Side-chain changes in a minibinder against a Pirellulales BLUF domain-containing protein

The target was a BLUF domain-containing protein from Pirellulales, and the sequence used may represent a single domain of it.

Target sequence: MLKQVLYSSTANTDITMRDVLEIIRVSHNRNSKSGLTGGLLFLDGYFYQLLEGIPSDVDAAMQRIQRDWRHHDVHVRRQQRVTSPVFTDDWMALRSDAQIPTEVLQEYHYQPGMPAERYQADDLFAFLIACFENELHQQMVH

The site combined a helix carrying both hydrophobic and charged side chains with neighbouring strands, an acidic loop and a short helical stretch. The binder was a helical minibinder of 64 residues. All structures and effects on binding described here were computed, and none was measured.

Starting binder: RKREQFLRLAKDALRLFMSNTNKKITDEIFYEVLEIFREDGGELDDEDIEELREVREEHNRKRQ

Predicted complex (target, then binder):
Amino acid sequence: MLKQVLYSSTANTDITMRDVLEIIRVSHNRNSKSGLTGGLLFLDGYFYQLLEGIPSDVDAAMQRIQRDWRHHDVHVRRQQRVTSPVFTDDWMALRSDAQIPTEVLQEYHYQPGMPAERYQADDLFAFLIACFENELHQQMVH
Amino acid sequence: RKREQFLRLAKDALRLFMSNTNKKITDEIFYEVLEIFREDGGELDDEDIEELREVREEHNRKRQ
């Protein structure tokens, strides 16, 4: 059984795009060493991540994420046990607003700047999956 | 396979970086972004770098 966690957080206002890229790199490297998979959205200064793996490894990753100085207001929005991961081939897939089709943003009523807690957890989960739809389809074809 | 995942991540990270500007991405900035991803031993060979350059060229094609 794997543990699946969806969290949201707010990037600190004093970080640069280089800091954001370093968060992405460090997260990818850590996931690769722990066998974790997932996808990360960075939208309007908010991070949303689905993280999957062995429960103890997921829990350790979440503790590191909570301690990272580059963001705050880390909220676990959904967690569950699953038999298979959503992201089968990526330690960390990445999307930003420039990479998400406008129709996906509109279909899921994404509002720039809306605090993450205003979205229902199941809606946020579905939105994240839709943002990665082409990536996830390609993984399923493997 | 791990190399393919890392290349995908690097491409998406470059796209994120470039989405924050309407200006062309210079060689200097391009290699600064690549260096972020090499700092923990990430390996990008010449073919990978050429793929990343194509991503930059797509961005630059319609910018000033």

At the outset, the binder's first helix ran from the target's Asp89, Asp90 and Trp91 past Leu94 and Gln99 to Met17. Its second helix lay against the target's Leu21, Ile24 and Arg25. Each step applied mutations to the best design so far, called the template, and was compared with it.

Step 1, R1L/Q5M/I36A, ranked far lower than the starting design. Binder Arg1 had formed a salt bridge with target Asp89, and binder Gln5 had hydrogen-bonded to the backbone of target Asp89 and Trp91. On the binder's second helix, Ile36 had rested against target Arg18, Leu21, Glu22 and Arg25. The variant could not be placed reliably on the target. It gave up polar groups and hydrophobic bulk together, so no single mutation could be blamed.

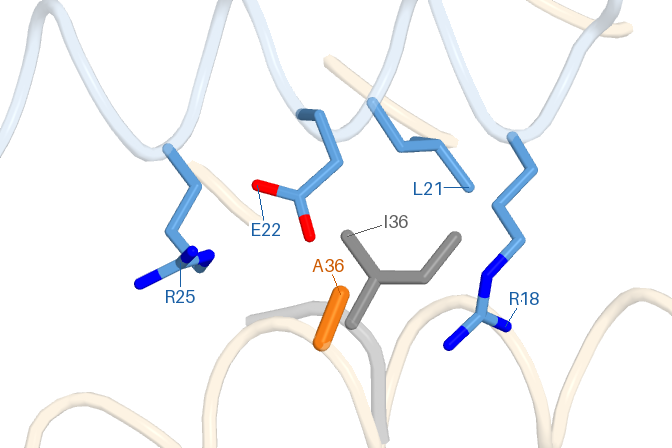
I36A is shown with target Arg18, Leu21, Glu22 and Arg25, with the old side chain gray, the new one orange and target residues blue. Only one of the repeated predictions is pictured each time, with dashes for its possible hydrogen bonds; some don't hold up in repeat predictions, and the text doesn't count them.

In step 2, A10V made the modelled interaction stronger and was carried forward. Neither alanine nor valine at this first-helix position made steady contact with the target. Elsewhere, binder Asp40 settled against target Arg25 and lost its hydrogen bond to target Asn29. Valine may have improved packing within the binder, but the contacts did not clearly explain the gain.

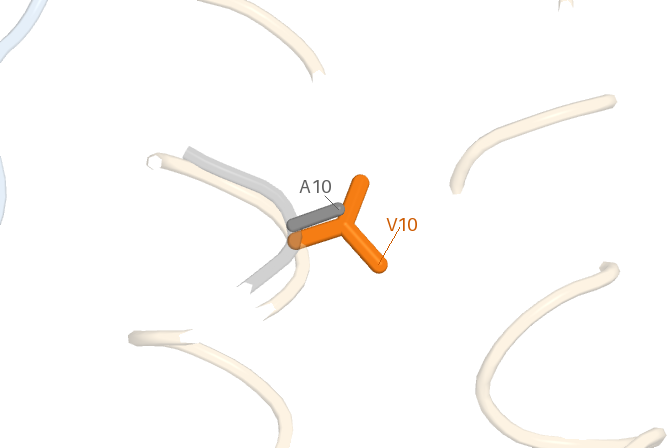
A10V is shown with no target residue near enough to be drawn.

Step 3 introduced I36E, which was predicted to bind far worse. Isoleucine had covered target Leu21 and the adjacent Arg18, Glu22 and Arg25, whereas the glutamate variant had no dependable bound arrangement. A carboxylate was probably costly to bury against leucine, even with arginines nearby.

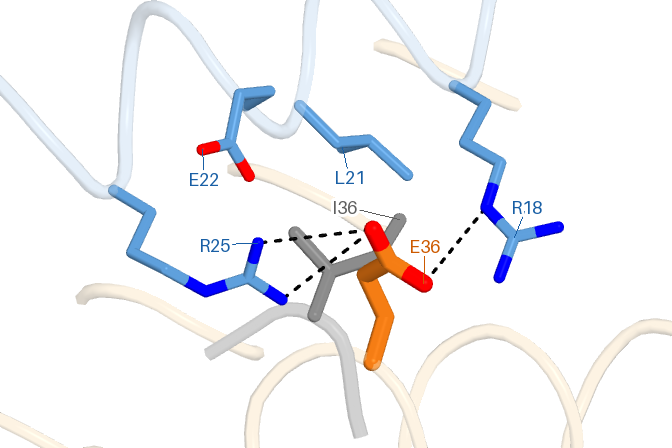
I36E is shown among target Arg18, Leu21, Glu22 and Arg25.

With F6Q in step 4, the modelled interaction got weaker. Phe6, on the binder's first helix, had leaned on target His28, while glutamine only grazed it. A flexible polar side chain may have been a poor substitute for the nonpolar ring.

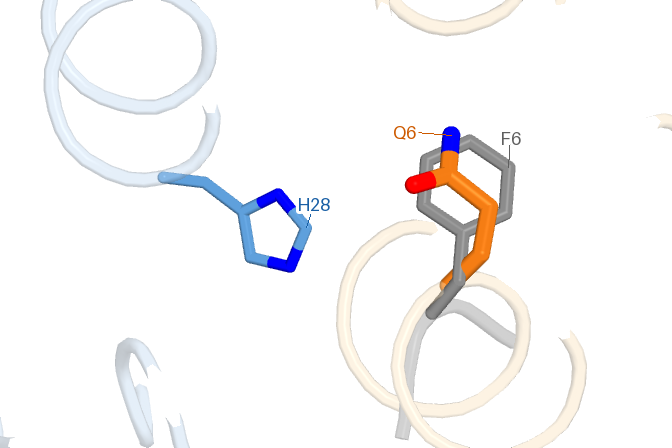
F6Q is shown beside target His28.

Step 5 reversed a charge on the second helix with E39K, and the variant ranked higher. Glutamate had formed a salt bridge with target Arg25 while sitting close to the negative Glu22. Lysine inverted this arrangement, pairing with Glu22 and lying against the positive Arg25. Binder Glu32 also gained a salt bridge to target Arg18, while binder Ile36 lost its contact with Arg18 and its backbone hydrogen bond to Arg25. Better overall charge pairing was a plausible cause. The template now carried A10V/E39K.

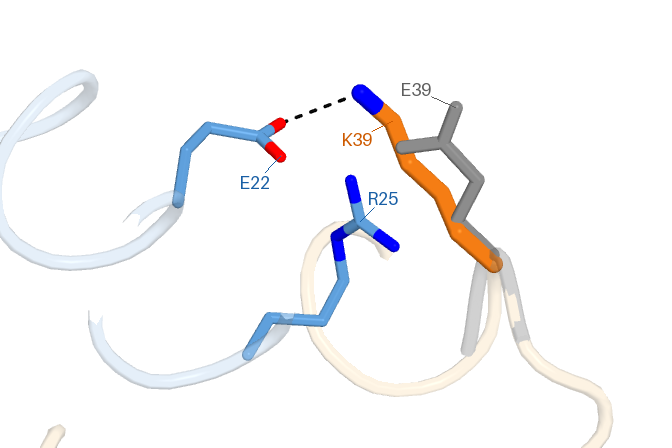
E39K is shown with target Glu22 and Arg25.

Step 6 combined R8E/V33R/F37Y and was predicted to bind far worse. Binder Arg8 had bonded to the backbone of target Asp89 and paired with Asp90. Binder Val33 had touched target Leu21, and binder Phe37 had covered target Leu21, Ile24 and Arg25. No trustworthy pose emerged for the variant. An acid facing the acidic loop, or a charge or hydroxyl on the hydrophobic patch, could each have done harm.

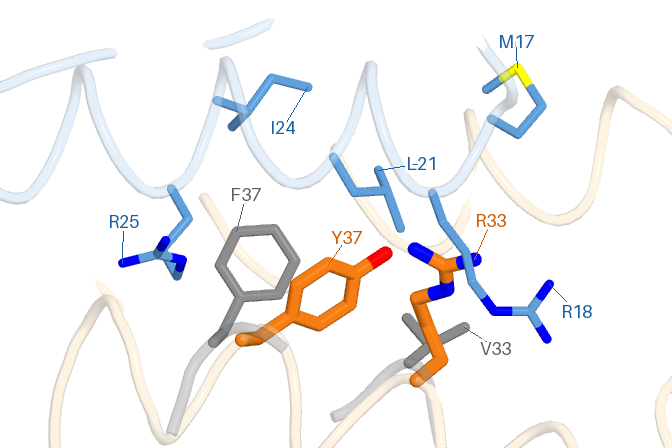
F37Y and V33R are shown with the variant laid onto the template's pose, near target Met17, Arg18, Leu21, Ile24 and Arg25.

K2V, in step 7, left the ranking about the same and was not kept. At the start of the first helix, valine lay against target Trp91 as lysine had, suggesting that this contact needed no charge. Binder Ile36 regained target Arg18, while binder Phe6 drew away from target His28.

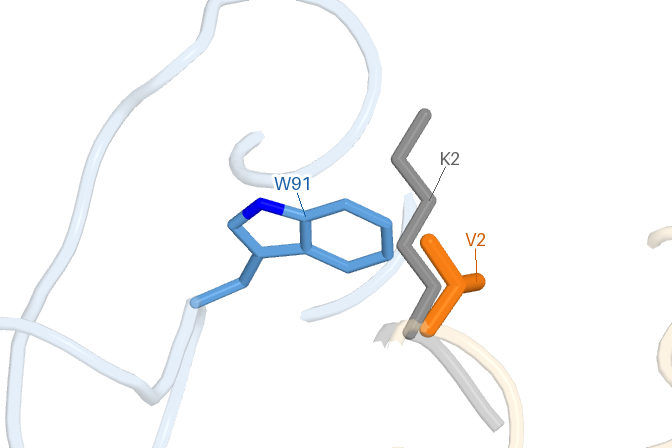
K2V is shown beside target Trp91.

Step 8 tried N20T, and predicted binding was essentially unchanged. Both asparagine and threonine touched target Met17 from the far end of the first helix, and binder Ile36 again picked up target Arg18. Either small polar side chain seemed adequate, and the template kept asparagine.

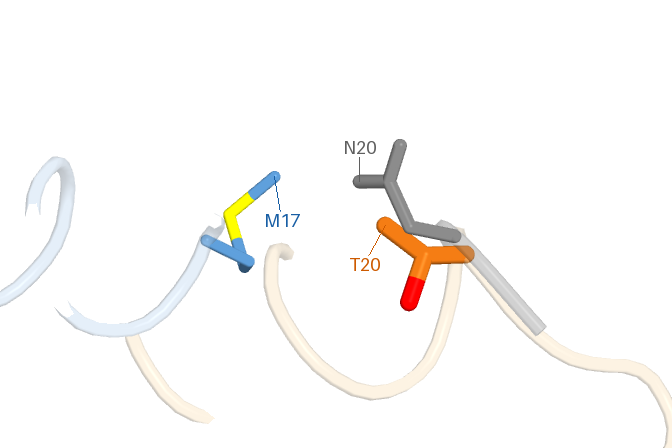
N20T is shown beside target Met17.

In step 9, K2A ranked about level with the template and was not adopted. Alanine scarcely reached target Trp91, on which lysine had rested, while binder Ile36 added contact with target Arg18. The packing from binder position 2 therefore appeared to contribute little.

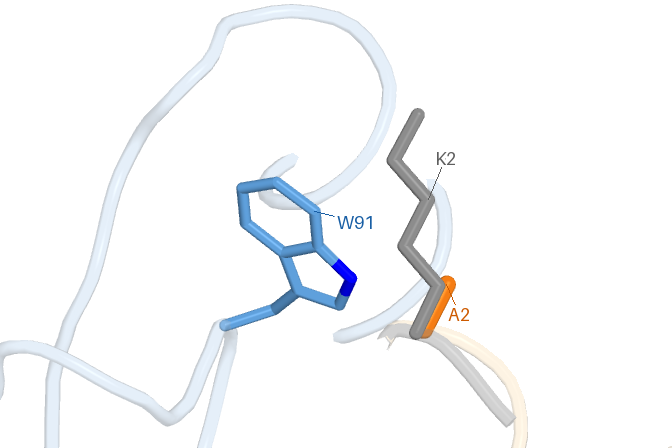
K2A is shown with target Trp91.

The mutation in step 10 was D40Y, and the modelled interaction got much weaker. From the loop after the binder's second helix, aspartate had formed a salt bridge with target Arg25 and touched Asn29. Tyrosine still lay against Arg25 and made a backbone hydrogen bond to target His28, but lost the salt bridge and the Asn29 contact. Binder Lys39 also moved off Arg25. A compact acid apparently suited that arginine much better than a bulky neutral ring.

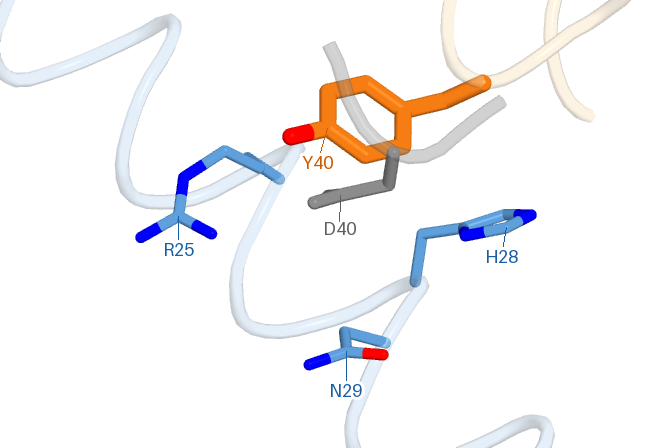
D40Y is shown with target Arg25, His28 and Asn29.

Step 11, K2M, made no appreciable difference to predicted binding, so lysine stayed. Methionine preserved the contact with target Trp91, and nothing else shifted. Together with valine and alanine, it marked binder position 2 as tolerant.

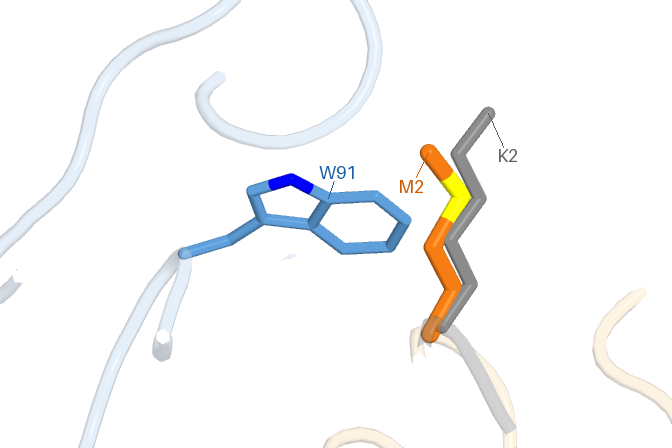
K2M is shown next to target Trp91.

R15H ranked lower in step 12. Histidine, like arginine, touched target Gln99 from the first helix, and binder Ile36 gained target Arg18. However, binder Gln5, Phe6 and Leu9 lost their packing against target Asp90, His28 and Leu94, respectively. Replacing the long, charged side chain may have altered how the helix was seated.

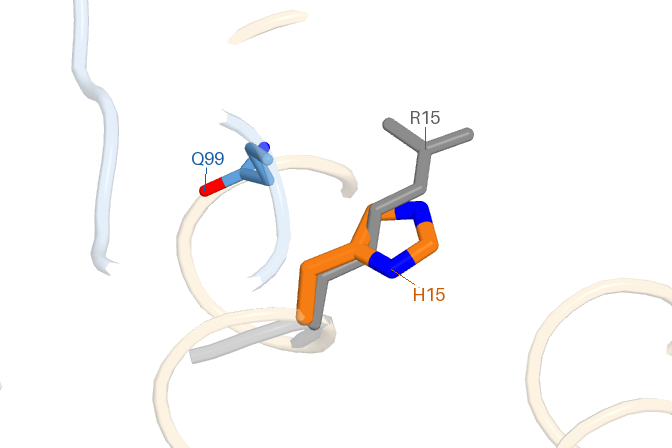
R15H is shown beside target Gln99.

Step 13 made Q5H/R8L/I36V, which greatly weakened the modelled interaction. Binder His5 hydrogen-bonded to target Asp90 but lacked glutamine's bonds to the backbone of Asp89 and Trp91. Binder Leu8 made no lasting contact, where arginine had held target Asp89 and Asp90. Binder Val36 kept isoleucine's contacts with target Leu21 and Arg25 and added Glu22. Lost polar bonds to the acidic loop were a likely cause, although the mutations were not tested separately.

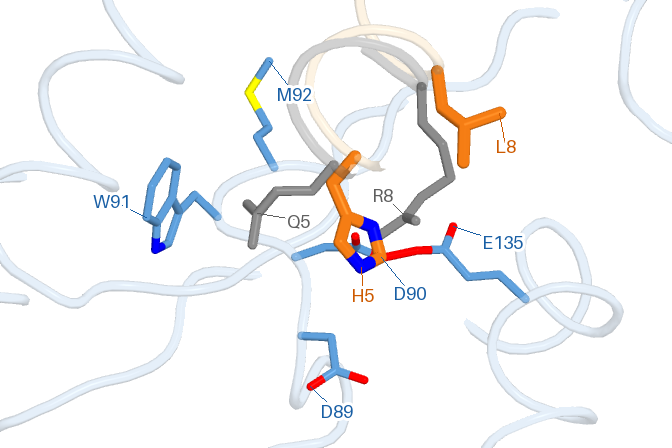
Q5H and R8L are shown with target Asp89, Asp90, Trp91, Met92 and Glu135.

With E32V in step 14, the design was predicted to bind worse. This second-helix position exchanged its salt bridge with target Arg18 for packing against target Met17. Meanwhile, binder Leu16 lost Met17 and binder Ile36 gained Arg18. The new hydrophobic contact seemed only to replace an existing one, at the price of a charge pair.

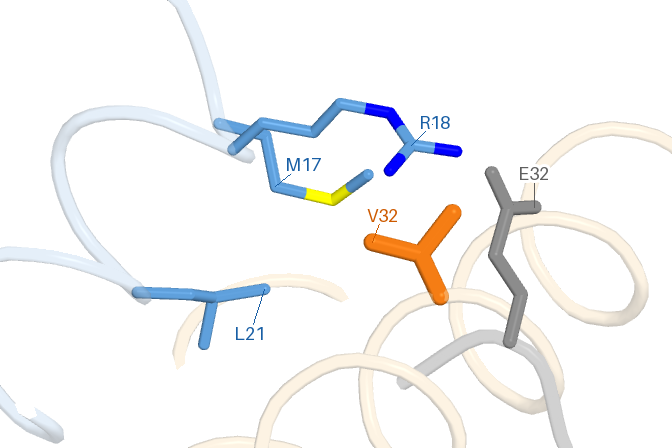
E32V is shown near target Met17, Arg18 and Leu21.

Step 15 placed D12L in the middle of the first helix and ranked far lower. Aspartate had touched target Leu94, paired with Arg95 and hydrogen-bonded to Gln99, but leucine made only glancing contact with them. Binder Lys2, Phe6 and Leu9 also came away from target Trp91, His28 and Leu94, respectively. A larger side chain unable to hydrogen-bond probably fitted this polar spot badly and loosened the helix's hold.

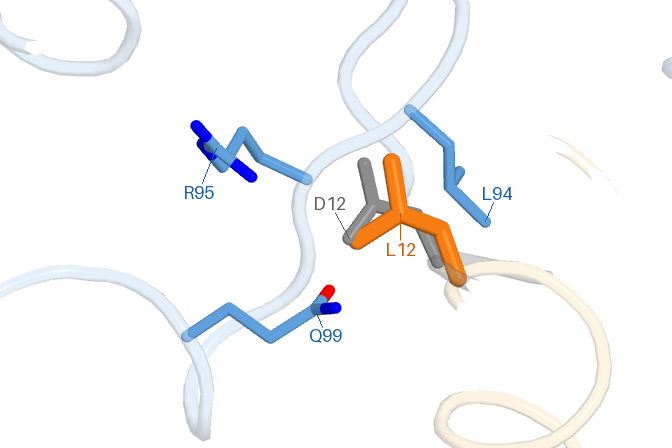
D12L is shown with target Leu94, Arg95 and Gln99.

In step 16, L9Y weakened the modelled interaction. Leucine on the first helix had spanned target Ile24, His28 and Leu94, and tyrosine retained only Ile24 and His28. Binder Leu16 shifted from target Met17 to Ile24, while binder Phe6 and Asp12 lost packing against target His28 and Gln99. The ring was perhaps too large for the space that leucine filled.

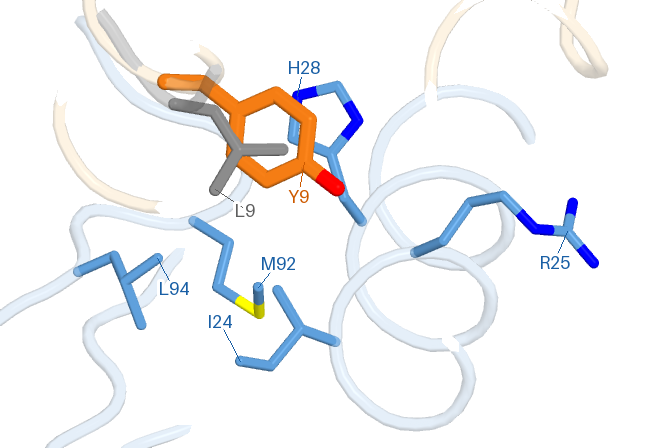
L9Y is shown among target Ile24, Arg25, His28, Met92 and Leu94.

Step 17, D12S/F17V/V55I, was predicted to bind better and became the template. Binder Ser12 gave up aspartate's salt bridge with target Arg95, but kept a hydrogen bond to Gln99 and added one to the backbone of Leu94. Binder Val17 touched target Met17 and Leu21 as phenylalanine had. Position 55, on the binder's third helix, had no steady target contact before or after.

Elsewhere, binder Gln5 gained a hydrogen bond to target His28, and binder Val33 left target Leu21. Binder Ile36 regained target Arg18, which also came close to the like charge of binder Lys39. Set beside D12L, this suggested that position 12 needed a small hydrogen-bonding group more than a charge, though the gain could not be assigned to any one mutation.

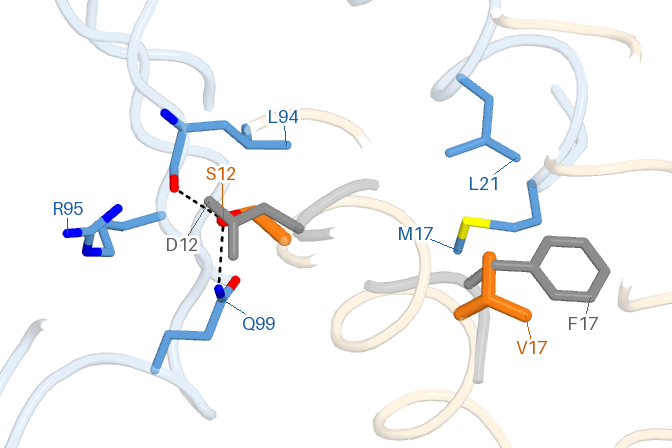
D12S and F17V are shown with target Met17, Leu21, Leu94, Arg95 and Gln99.

R15Y, in step 18, ranked lower than the new template. Tyrosine maintained arginine's contact with target Gln99, and binder Gln5 gained hydrogen bonds to the backbone of target Asp89 and Trp91. These contacts did not account for the decline. As with histidine, the loss of arginine's charge or flexibility may have mattered.

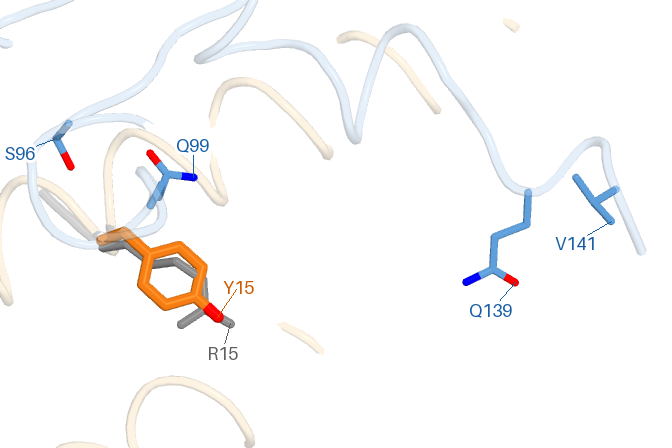
R15Y is shown near target Ser96, Gln99, Gln139 and Val141.

Step 19 added a hydroxyl through F6Y, and the modelled interaction got weaker. Phenylalanine in this template only brushed target His28, as did tyrosine. Binder Gln5 lost its hydrogen bond to His28 and instead engaged target Asp89 and its backbone. Both replacements tried at position 6 were more polar than phenylalanine, but direct contact offered little explanation here.

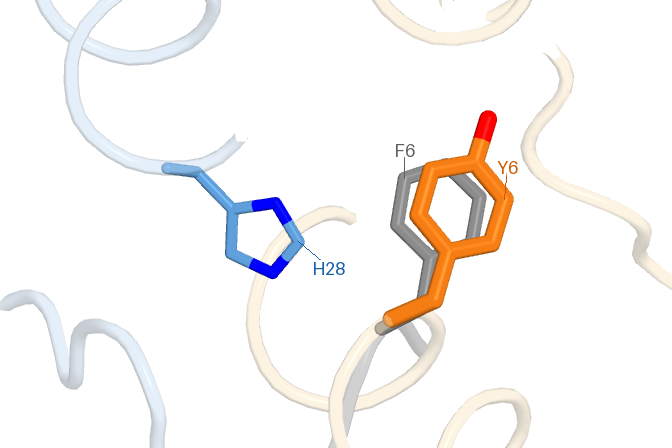
F6Y is shown beside target His28.

The best design was the template from step 17, carrying A10V/D12S/F17V/E39K/V55I. It ranked far higher than the starting design, and its interface was predicted with confidence.

Final binder: RKREQFLRLVKSALRLVMSNTNKKITDEIFYEVLEIFRKDGGELDDEDIEELREIREEHNRKRQ

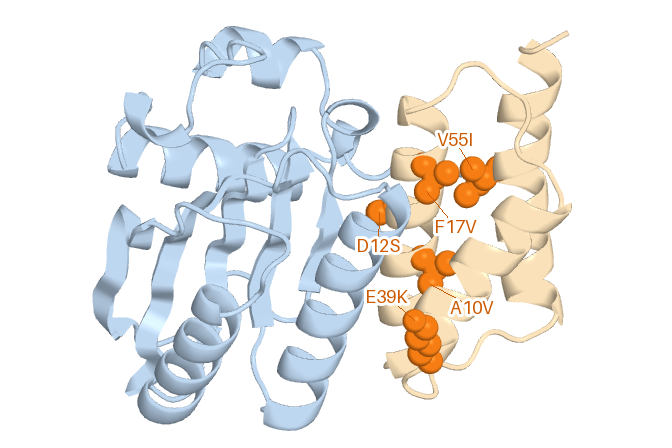
The whole final complex is shown with the target pale blue, the binder pale orange and the side chains that differ from the start as orange spheres.

The predictions favored a hydrophobic centre bordered by matched polar groups. In the centre, binder Leu9 lay on target His28 and Leu94, and binder Leu16 on target Met17, Phe42 and Ser96. Binder Val17, Ile36 and Phe37 gathered around target Leu21. At the acidic loop, the preferred designs kept binder Gln5 and Arg8, the latter paired with target Asp90. Along the target helix, they matched binder Glu32, Lys39 and Asp40 with target Arg18, Glu22 and Arg25, respectively. Binder position 12 appeared to need a small hydrogen-bonding side chain facing target Leu94 and Gln99.

For less clear reasons, the predictions also favored binder Phe6, Val10 and Arg15, while positions 2 and 20 tolerated the replacements tried. They disfavored an acid at binder position 36, leucine at 12, tyrosine at 9 or 40, and valine in place of the acid at 32. Changes at positions 5, 8, 33 and 37 fared badly too, but were tested only in combination, so their individual requirements remained uncertain.